Mutating a minibinder against a T9SS type A sorting domain-containing protein

The target is a T9SS type A sorting domain-containing protein from Gemmatimonadota bacterium.

Target sequence: MFDLLDTEAEETEETEEAVVTAVETFDQASVPQAFSLAQNAPNPFNSNTVIRFALPQPSQVELTIYNLLGQPVAVLAQGPSAAGTFSVRWDGRDQTGRAVTSGVYLYQLRAVEYTEVRKLLLLR

Starting binder: GPKKFFKRALLIQAKYGFFENREDAIEFHRGILKMLERDEEKGLDVSELIKIIKEILKALEEGDESKEDELYEKKFELISDPEFQKVLAEV

The two are predicted to dock like this:
């Protein structure tokens, strides 16, 4: 009479969560059919504005604010992102947290081979 | 005058318009051109800046650094004009 060992193994695996996202919000209501960069809203803005963009595929993303000279002011999103529609807020501050002056600024989305530039107006 | 001197010094330090490489400068200026063409279709008087941006793109694609410097100075003079800034600020 051979005893078979009951193997009741509770496997615990340590899962490593890769938490790298360059965007503040993620909207999964639908997967877009094309890359796009929306006009910011509100525009003009006083204190805060929202920039929306769409990725039809996983993409390496960079969304950057520039002044009219082409100097970077702030990087609002950077890194790998899933497909989807995203909203990113800008509070009119540079990368050191200082308020920038009123005027016209540019924002550029770079995603894979897609690039688009739009202008926004900050009025304080 | 002193404003001209400071603008010249800034442009000399800002190779490729503050971009690390020629390809990024080309990509940025192509984006600016498309934006300005939409503005022109809406009736904004941006044709002079469009002309300068097209010339910058040509100089960048040809690698003509002397022409690039000249054109960046022209761009800087135009975008620094308060009257032109009002044109760009129309939404």

All structures and binding effects here, however plausible, are computed rather than measured.

The first mutant, F18W/L88R, is far inferior by the score to the starting binder, which remains the reference, the best design so far. Binder loop residue Phe18 lies against target Leu69, Gly70 and Gln71, whereas the larger tryptophan reaches Gln71 and Pro72. In binder helix 5, Leu88 meets target Leu68 and makes a backbone hydrogen bond to Lys119. Arginine keeps neither, perhaps because a charge suits this nonpolar spot poorly.

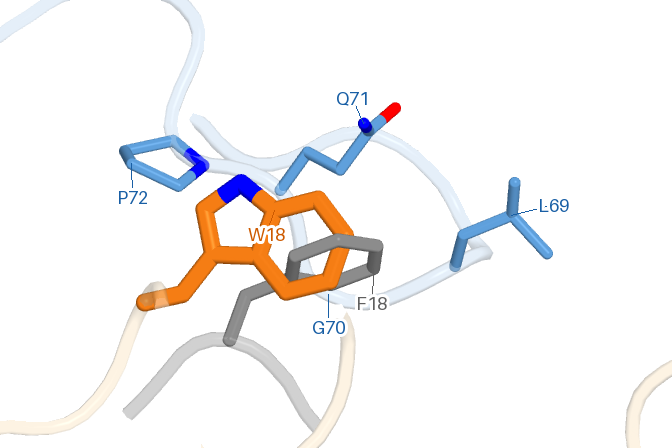
F18W beside target Leu69 to Pro72, with the old side chain gray, the new one orange and target residues blue. Each close-up shows one of several predicted models, with close polar atoms joined by dashes; the text follows the consensus of the predictions, so the two can differ.

I32V/F76Y is favored by the calculation and becomes the reference. In binder helix 2, the smaller Val32 only grazes target Leu106 and Val117, where isoleucine sat firmly, but the binder's Phe28 now reaches Leu106. Tyr76, in helix 4, covers target Leu69 as phenylalanine did. Trimming residue 32 may let Phe28 settle in, though the two mutations cannot be separated here.

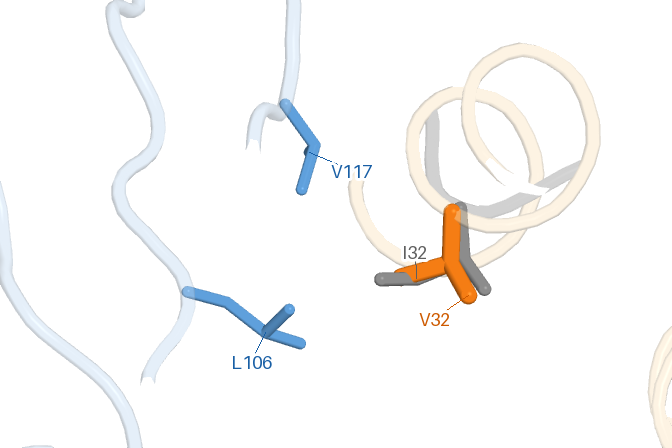
I32V with target Leu106 and Val117.

Predicted affinity is lower for V32I/Y76F/P82E, which reverses both mutations and adds a third. Ile32 returns to target Leu106 and binder Phe28 loses it, as though they compete for it. Phe76 still meets target Leu69, and binder residue 82 has no lasting contact in either form.

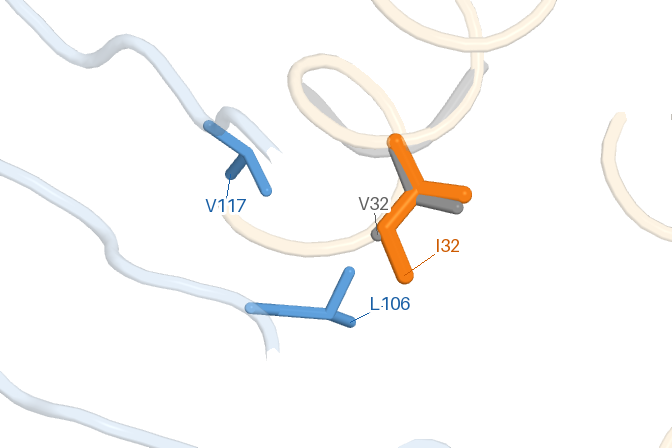
V32I with target Leu106 and Val117.

F28A/M35E is much less likely to bind, by the model, and cannot be placed reliably. In the reference, Phe28 spans target Tyr66, Gly70 and Leu106, while Met35, also in helix 2, lies along Leu106 and Val117 to Lys119. Removing the ring and putting a charge on this largely nonpolar surface could each be costly.

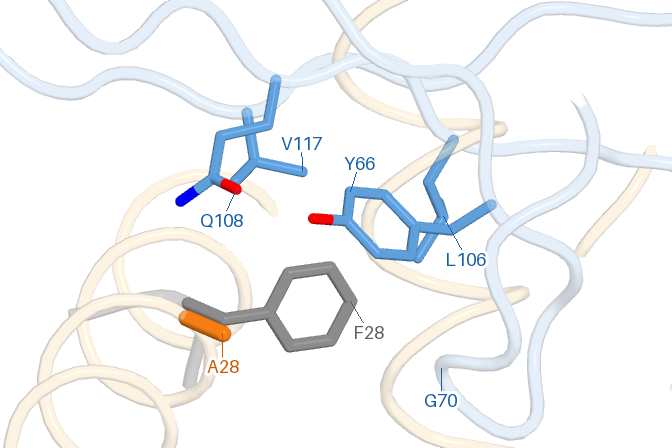
F28A laid onto the reference pose, with target Tyr66, Gly70, Leu106, Gln108 and Val117.

F18G/K75L leaves the score about level, and the reference stands. Gly18 only brushes target Gly70 and Pro72. In helix 4, Leu75 keeps the lysine's contact with target Leu69 but cannot hydrogen-bond to its backbone. Neither the ring nor that bond appears essential.

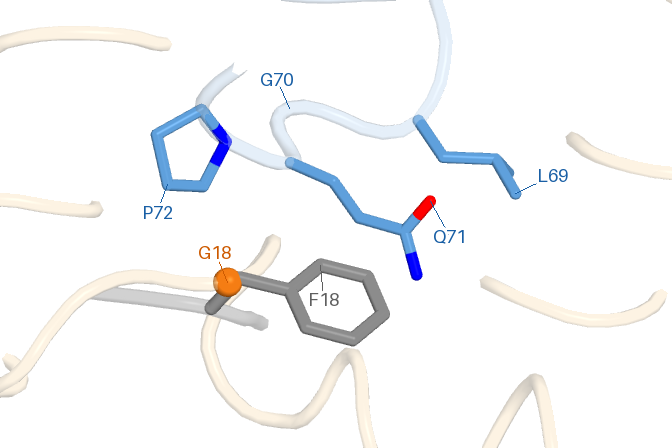
F18G with target Leu69 to Pro72.

F19Y/F28Q/K75A is computed to be strongly unfavorable. With no dependable pose, only the old contacts can guide us: binder Phe19 and Phe28 both lean on target Tyr66, and Lys75 on Leu69. Trading the Phe28 ring for a polar amide is a plausible cause, though the other mutations may contribute.

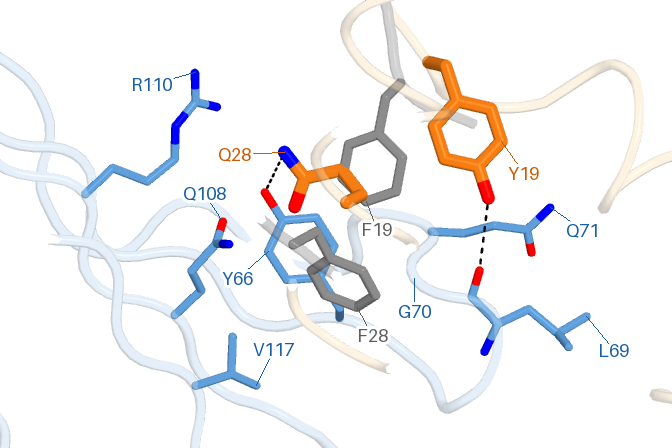
F28Q and F19Y near target Tyr66, Leu69 to Gln71, Gln108, Arg110 and Val117.

The calculation heavily disfavors F18W/V32P/K75E. The binder docks differently, and none of the new residues holds a contact with the target. Proline lacks the amide hydrogen a helix needs and may distort helix 2, while glutamate cannot donate the lysine's hydrogen bond to the target Leu69 backbone.

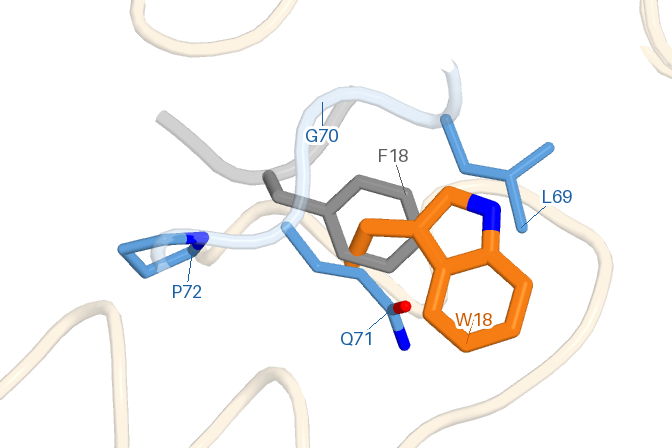
F18W with target Leu69 to Pro72.

E27D/F28L/K75R is inferior by the score. In helix 2, the shorter Asp27 keeps the salt bridge to target Arg110 but loses Thr115. Leu28 touches target Tyr66 and Gln108, giving up Gly70 and Leu106, and Arg75 retains only the hydrogen bond to the Leu69 backbone. Since the polar links survive, poorer packing is the likelier explanation.

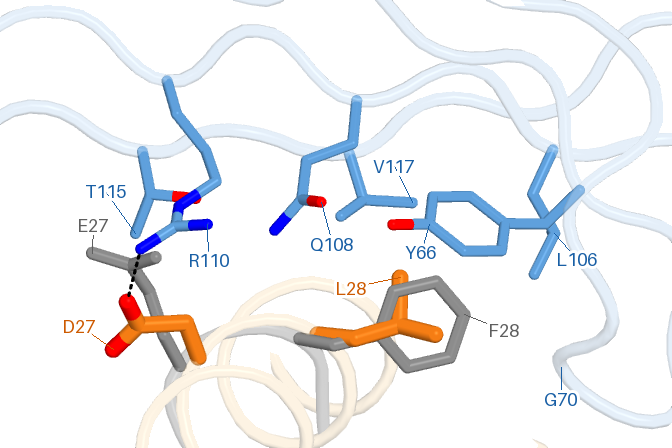
F28L and E27D among target Tyr66, Gly70, Leu106, Gln108, Arg110, Thr115 and Val117.

For Y76W/I79E/E90F, predicted affinity is much lower. Trp76 still meets target Leu69, and Phe90, in the binder's tail, keeps the backbone hydrogen bond to target Lys119. In helix 4, however, Ile79 covers target Leu68 and Leu69, whereas glutamate scarcely reaches Leu68. A carboxylate probably suits these leucines poorly. Binder Phe19 also loses target Tyr66.

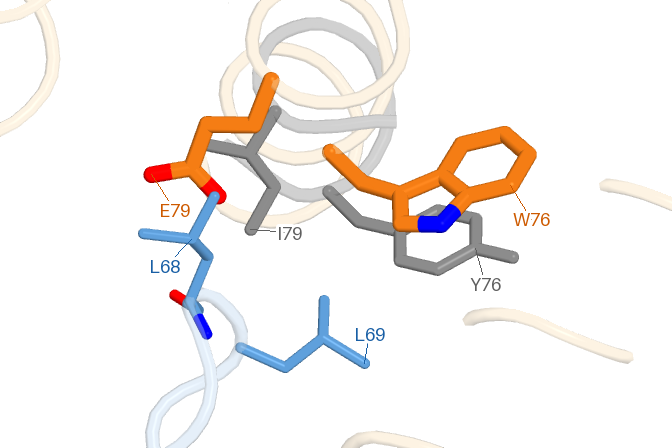
I79E and Y76W with target Leu68 and Leu69.

By the model, F28M/D39G is far less likely to bind, and its placement is uncertain. Methionine is nonpolar but lacks the flat face that Phe28 offers target Tyr66. Glycine removes the salt bridge from binder Asp39 to target Lys119 and may also loosen helix 2.

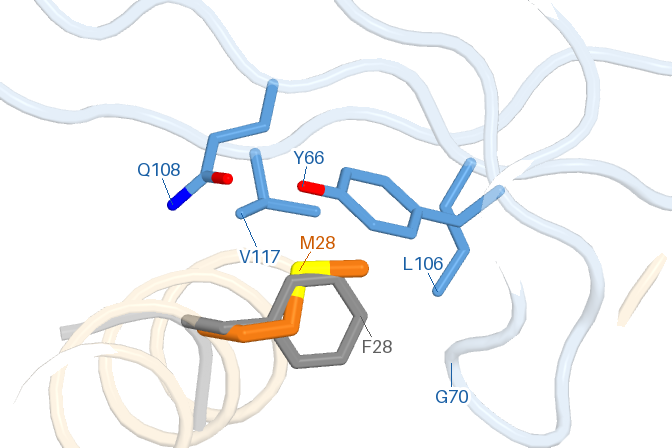
F28M laid onto the reference pose, with target Tyr66, Gly70, Leu106, Gln108 and Val117.

D24N/D39S is strongly disfavored by the calculation. Both mutations remove acids from helix 2. The salt bridge from residue 24 to target Arg110 becomes a hydrogen bond, and Ser39 hardly reaches target Lys119. Between them, binder Met35 loses target Leu106, and binder Arg38 its hydrogen bond to the target Val117 backbone. The two salt bridges may together hold this helix down.

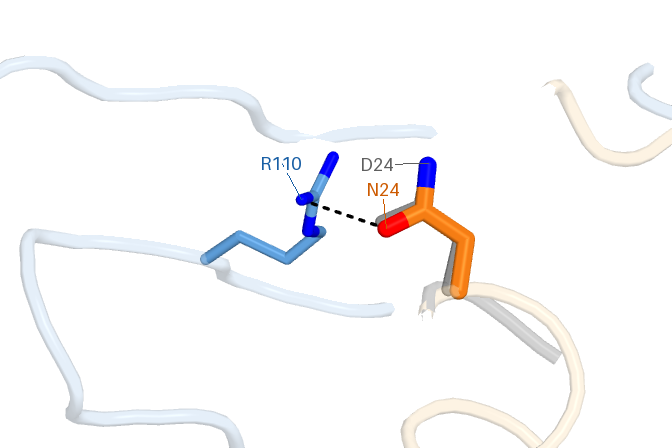
D24N with target Arg110.

Predicted affinity is essentially unchanged for F18A/D39Q/L88I. Ala18 touches target Pro72, and Gln39 lies against target Lys119 and hydrogen-bonds to it, so a neutral residue can apparently serve there. Ile88 moves from target Leu68 to Val104, keeping its backbone bond. Binder Val91 gains target Leu121 while Phe28 and Met35 lose target Leu106, so gains and losses may cancel.

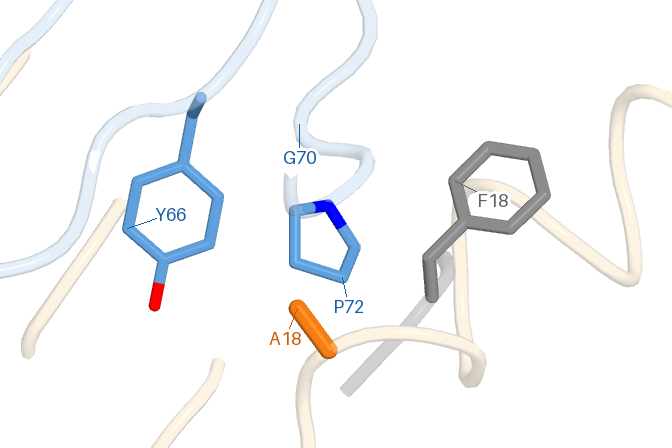
F18A with target Tyr66, Gly70 and Pro72, the old binder laid onto the new pose.

E27L/M35L is computed to be roughly neutral. Leu27 gives up the salt bridge but still rests against target Arg110 and Thr115, which suggests that packing matters here more than charge. Leu35 keeps target Arg118 and Lys119 and loses Leu106 and Val117, with no evident net cost.

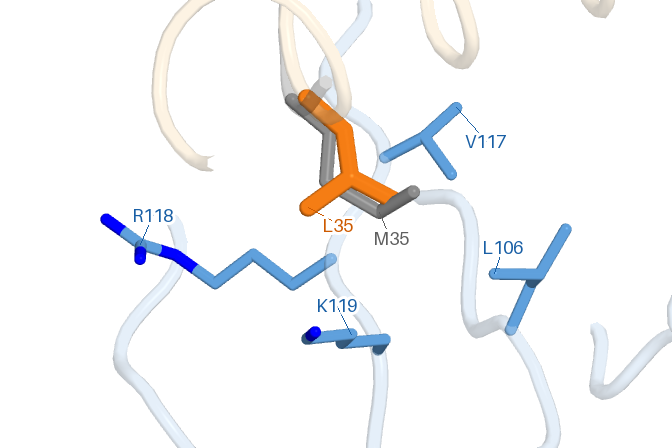
M35L with target Leu106, Val117, Arg118 and Lys119.

With E27W/D39Q, binding is less likely by the model. Trp27 spreads over target Arg110, Glu113 and Thr115, and Gln39 touches target Lys119, this time without a hydrogen bond. Binder Met35 loses target Leu106. Each of these salt bridges has been given up before without a net penalty, so losing both, or the bulk of tryptophan, may be responsible.

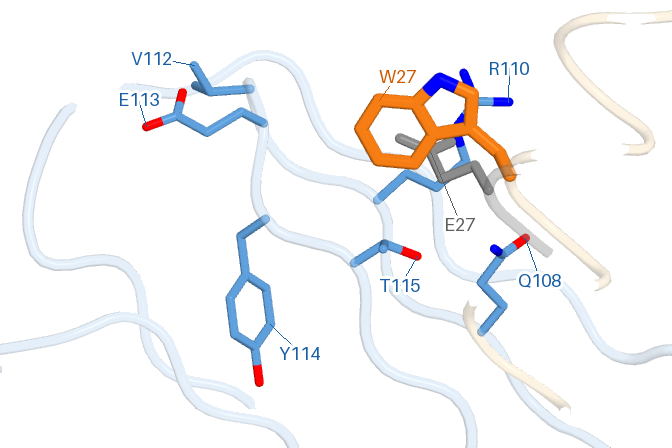
E27W with target Gln108, Arg110 and Val112 to Thr115.

L49F/Y76F/E83Y is on a par with the reference by the score. Binder residues 49 and 83 stay clear of the target, and Phe76 covers target Leu69 as tyrosine does. The hydroxyl seems dispensable, which points to I32V as the source of the earlier gain without proving it.

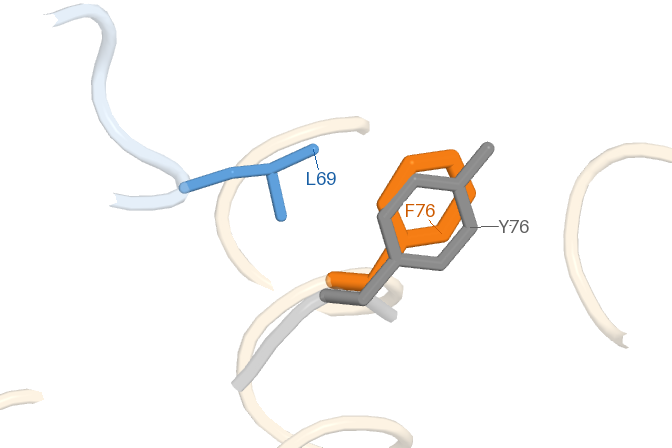
Y76F with target Leu69.

Predicted affinity is higher for Q13R/Y72F/I79V, which becomes the reference. Binder residues 13, in a loop, and 72, in helix 4, make no persistent target contact before or after. The smaller Val79 keeps target Leu68 and releases Leu69. These contacts do not explain the gain, and no single mutation can be credited.

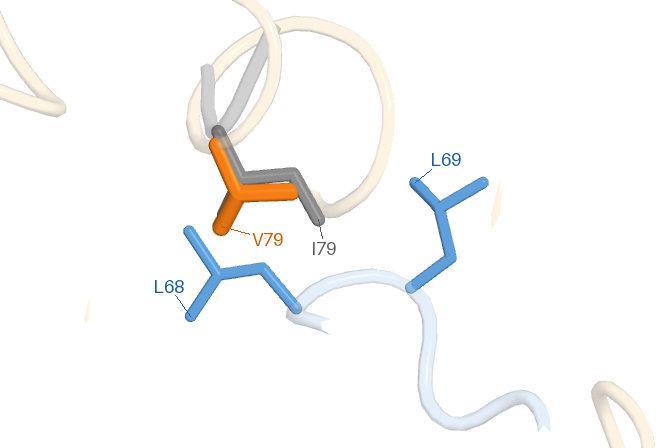
I79V with target Leu68 and Leu69.

F18R/Y76L is computed to be unfavorable, and the binder shifts on the target. Arg18 merely skims target Gly70 and Pro72, where phenylalanine lay along Leu69 to Gln71, while Leu76 still meets Leu69. As glycine and alanine were tolerated at 18, a long charged side chain there, or the loss of the ring at 76, seems a likelier cause than the missing Phe18.

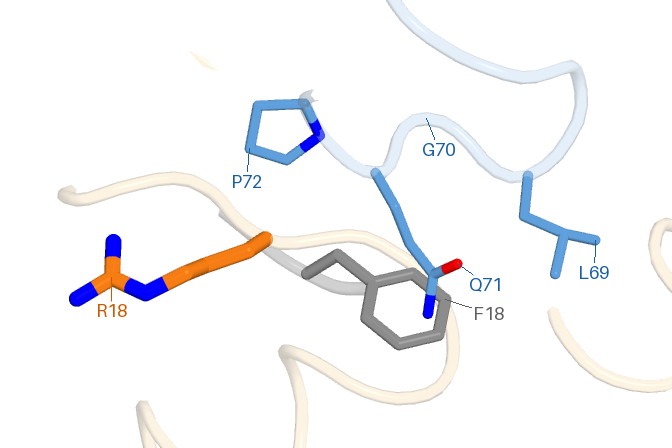
F18R with target Leu69 to Pro72.

The best design overall is therefore Q13R/I32V/Y72F/F76Y/I79V, far superior to the starting binder by the score and with a confidently predicted interface.

Final binder: GPKKFFKRALLIRAKYGFFENREDAIEFHRGVLKMLERDEEKGLDVSELIKIIKEILKALEEGDESKEDELFEKKYELVSDPEFQKVLAEV

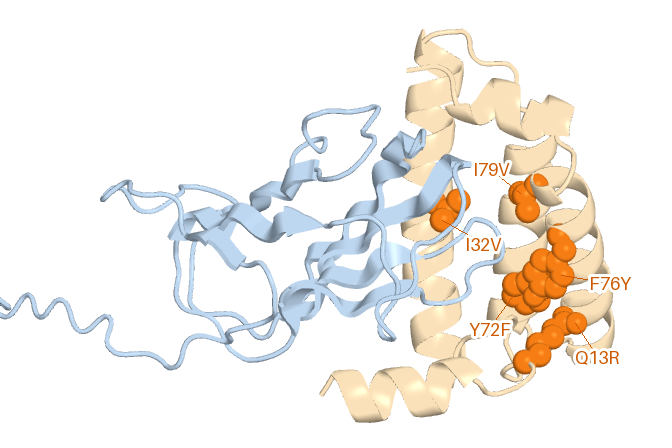
The final complex, target pale blue and binder pale orange, with side chains that differ from the start as orange spheres.

The predictions favor a binder that covers the nonpolar surface around target Tyr66, Leu106 and Val117 with helix 2. Phenylalanine is preferred at binder position 28, since every mutant replacing it was disfavored, although each carried other mutations. Around it, the favored set is Phe19, a small valine at 32, and methionine or leucine at 35. The target's flanking basic residues call for partners: Asp24 and a glutamate or leucine at 27 for Arg110, and aspartate at 39 for Lys119, with glutamine sometimes tolerated.

At target Leu68 and Leu69, the calculation favors tyrosine or phenylalanine at binder position 76, valine at 79 and an aliphatic residue at 88, with backbone hydrogen bonds from 88 and 90 to target Lys119. Binder position 18 accepts phenylalanine or a very small residue. The features to avoid, all inferred from combined mutations, are charges at 35, 79 or 88, tryptophan or arginine at 18, proline or glycine in helix 2, and the loss of acidic partners for both Arg110 and Lys119 at once.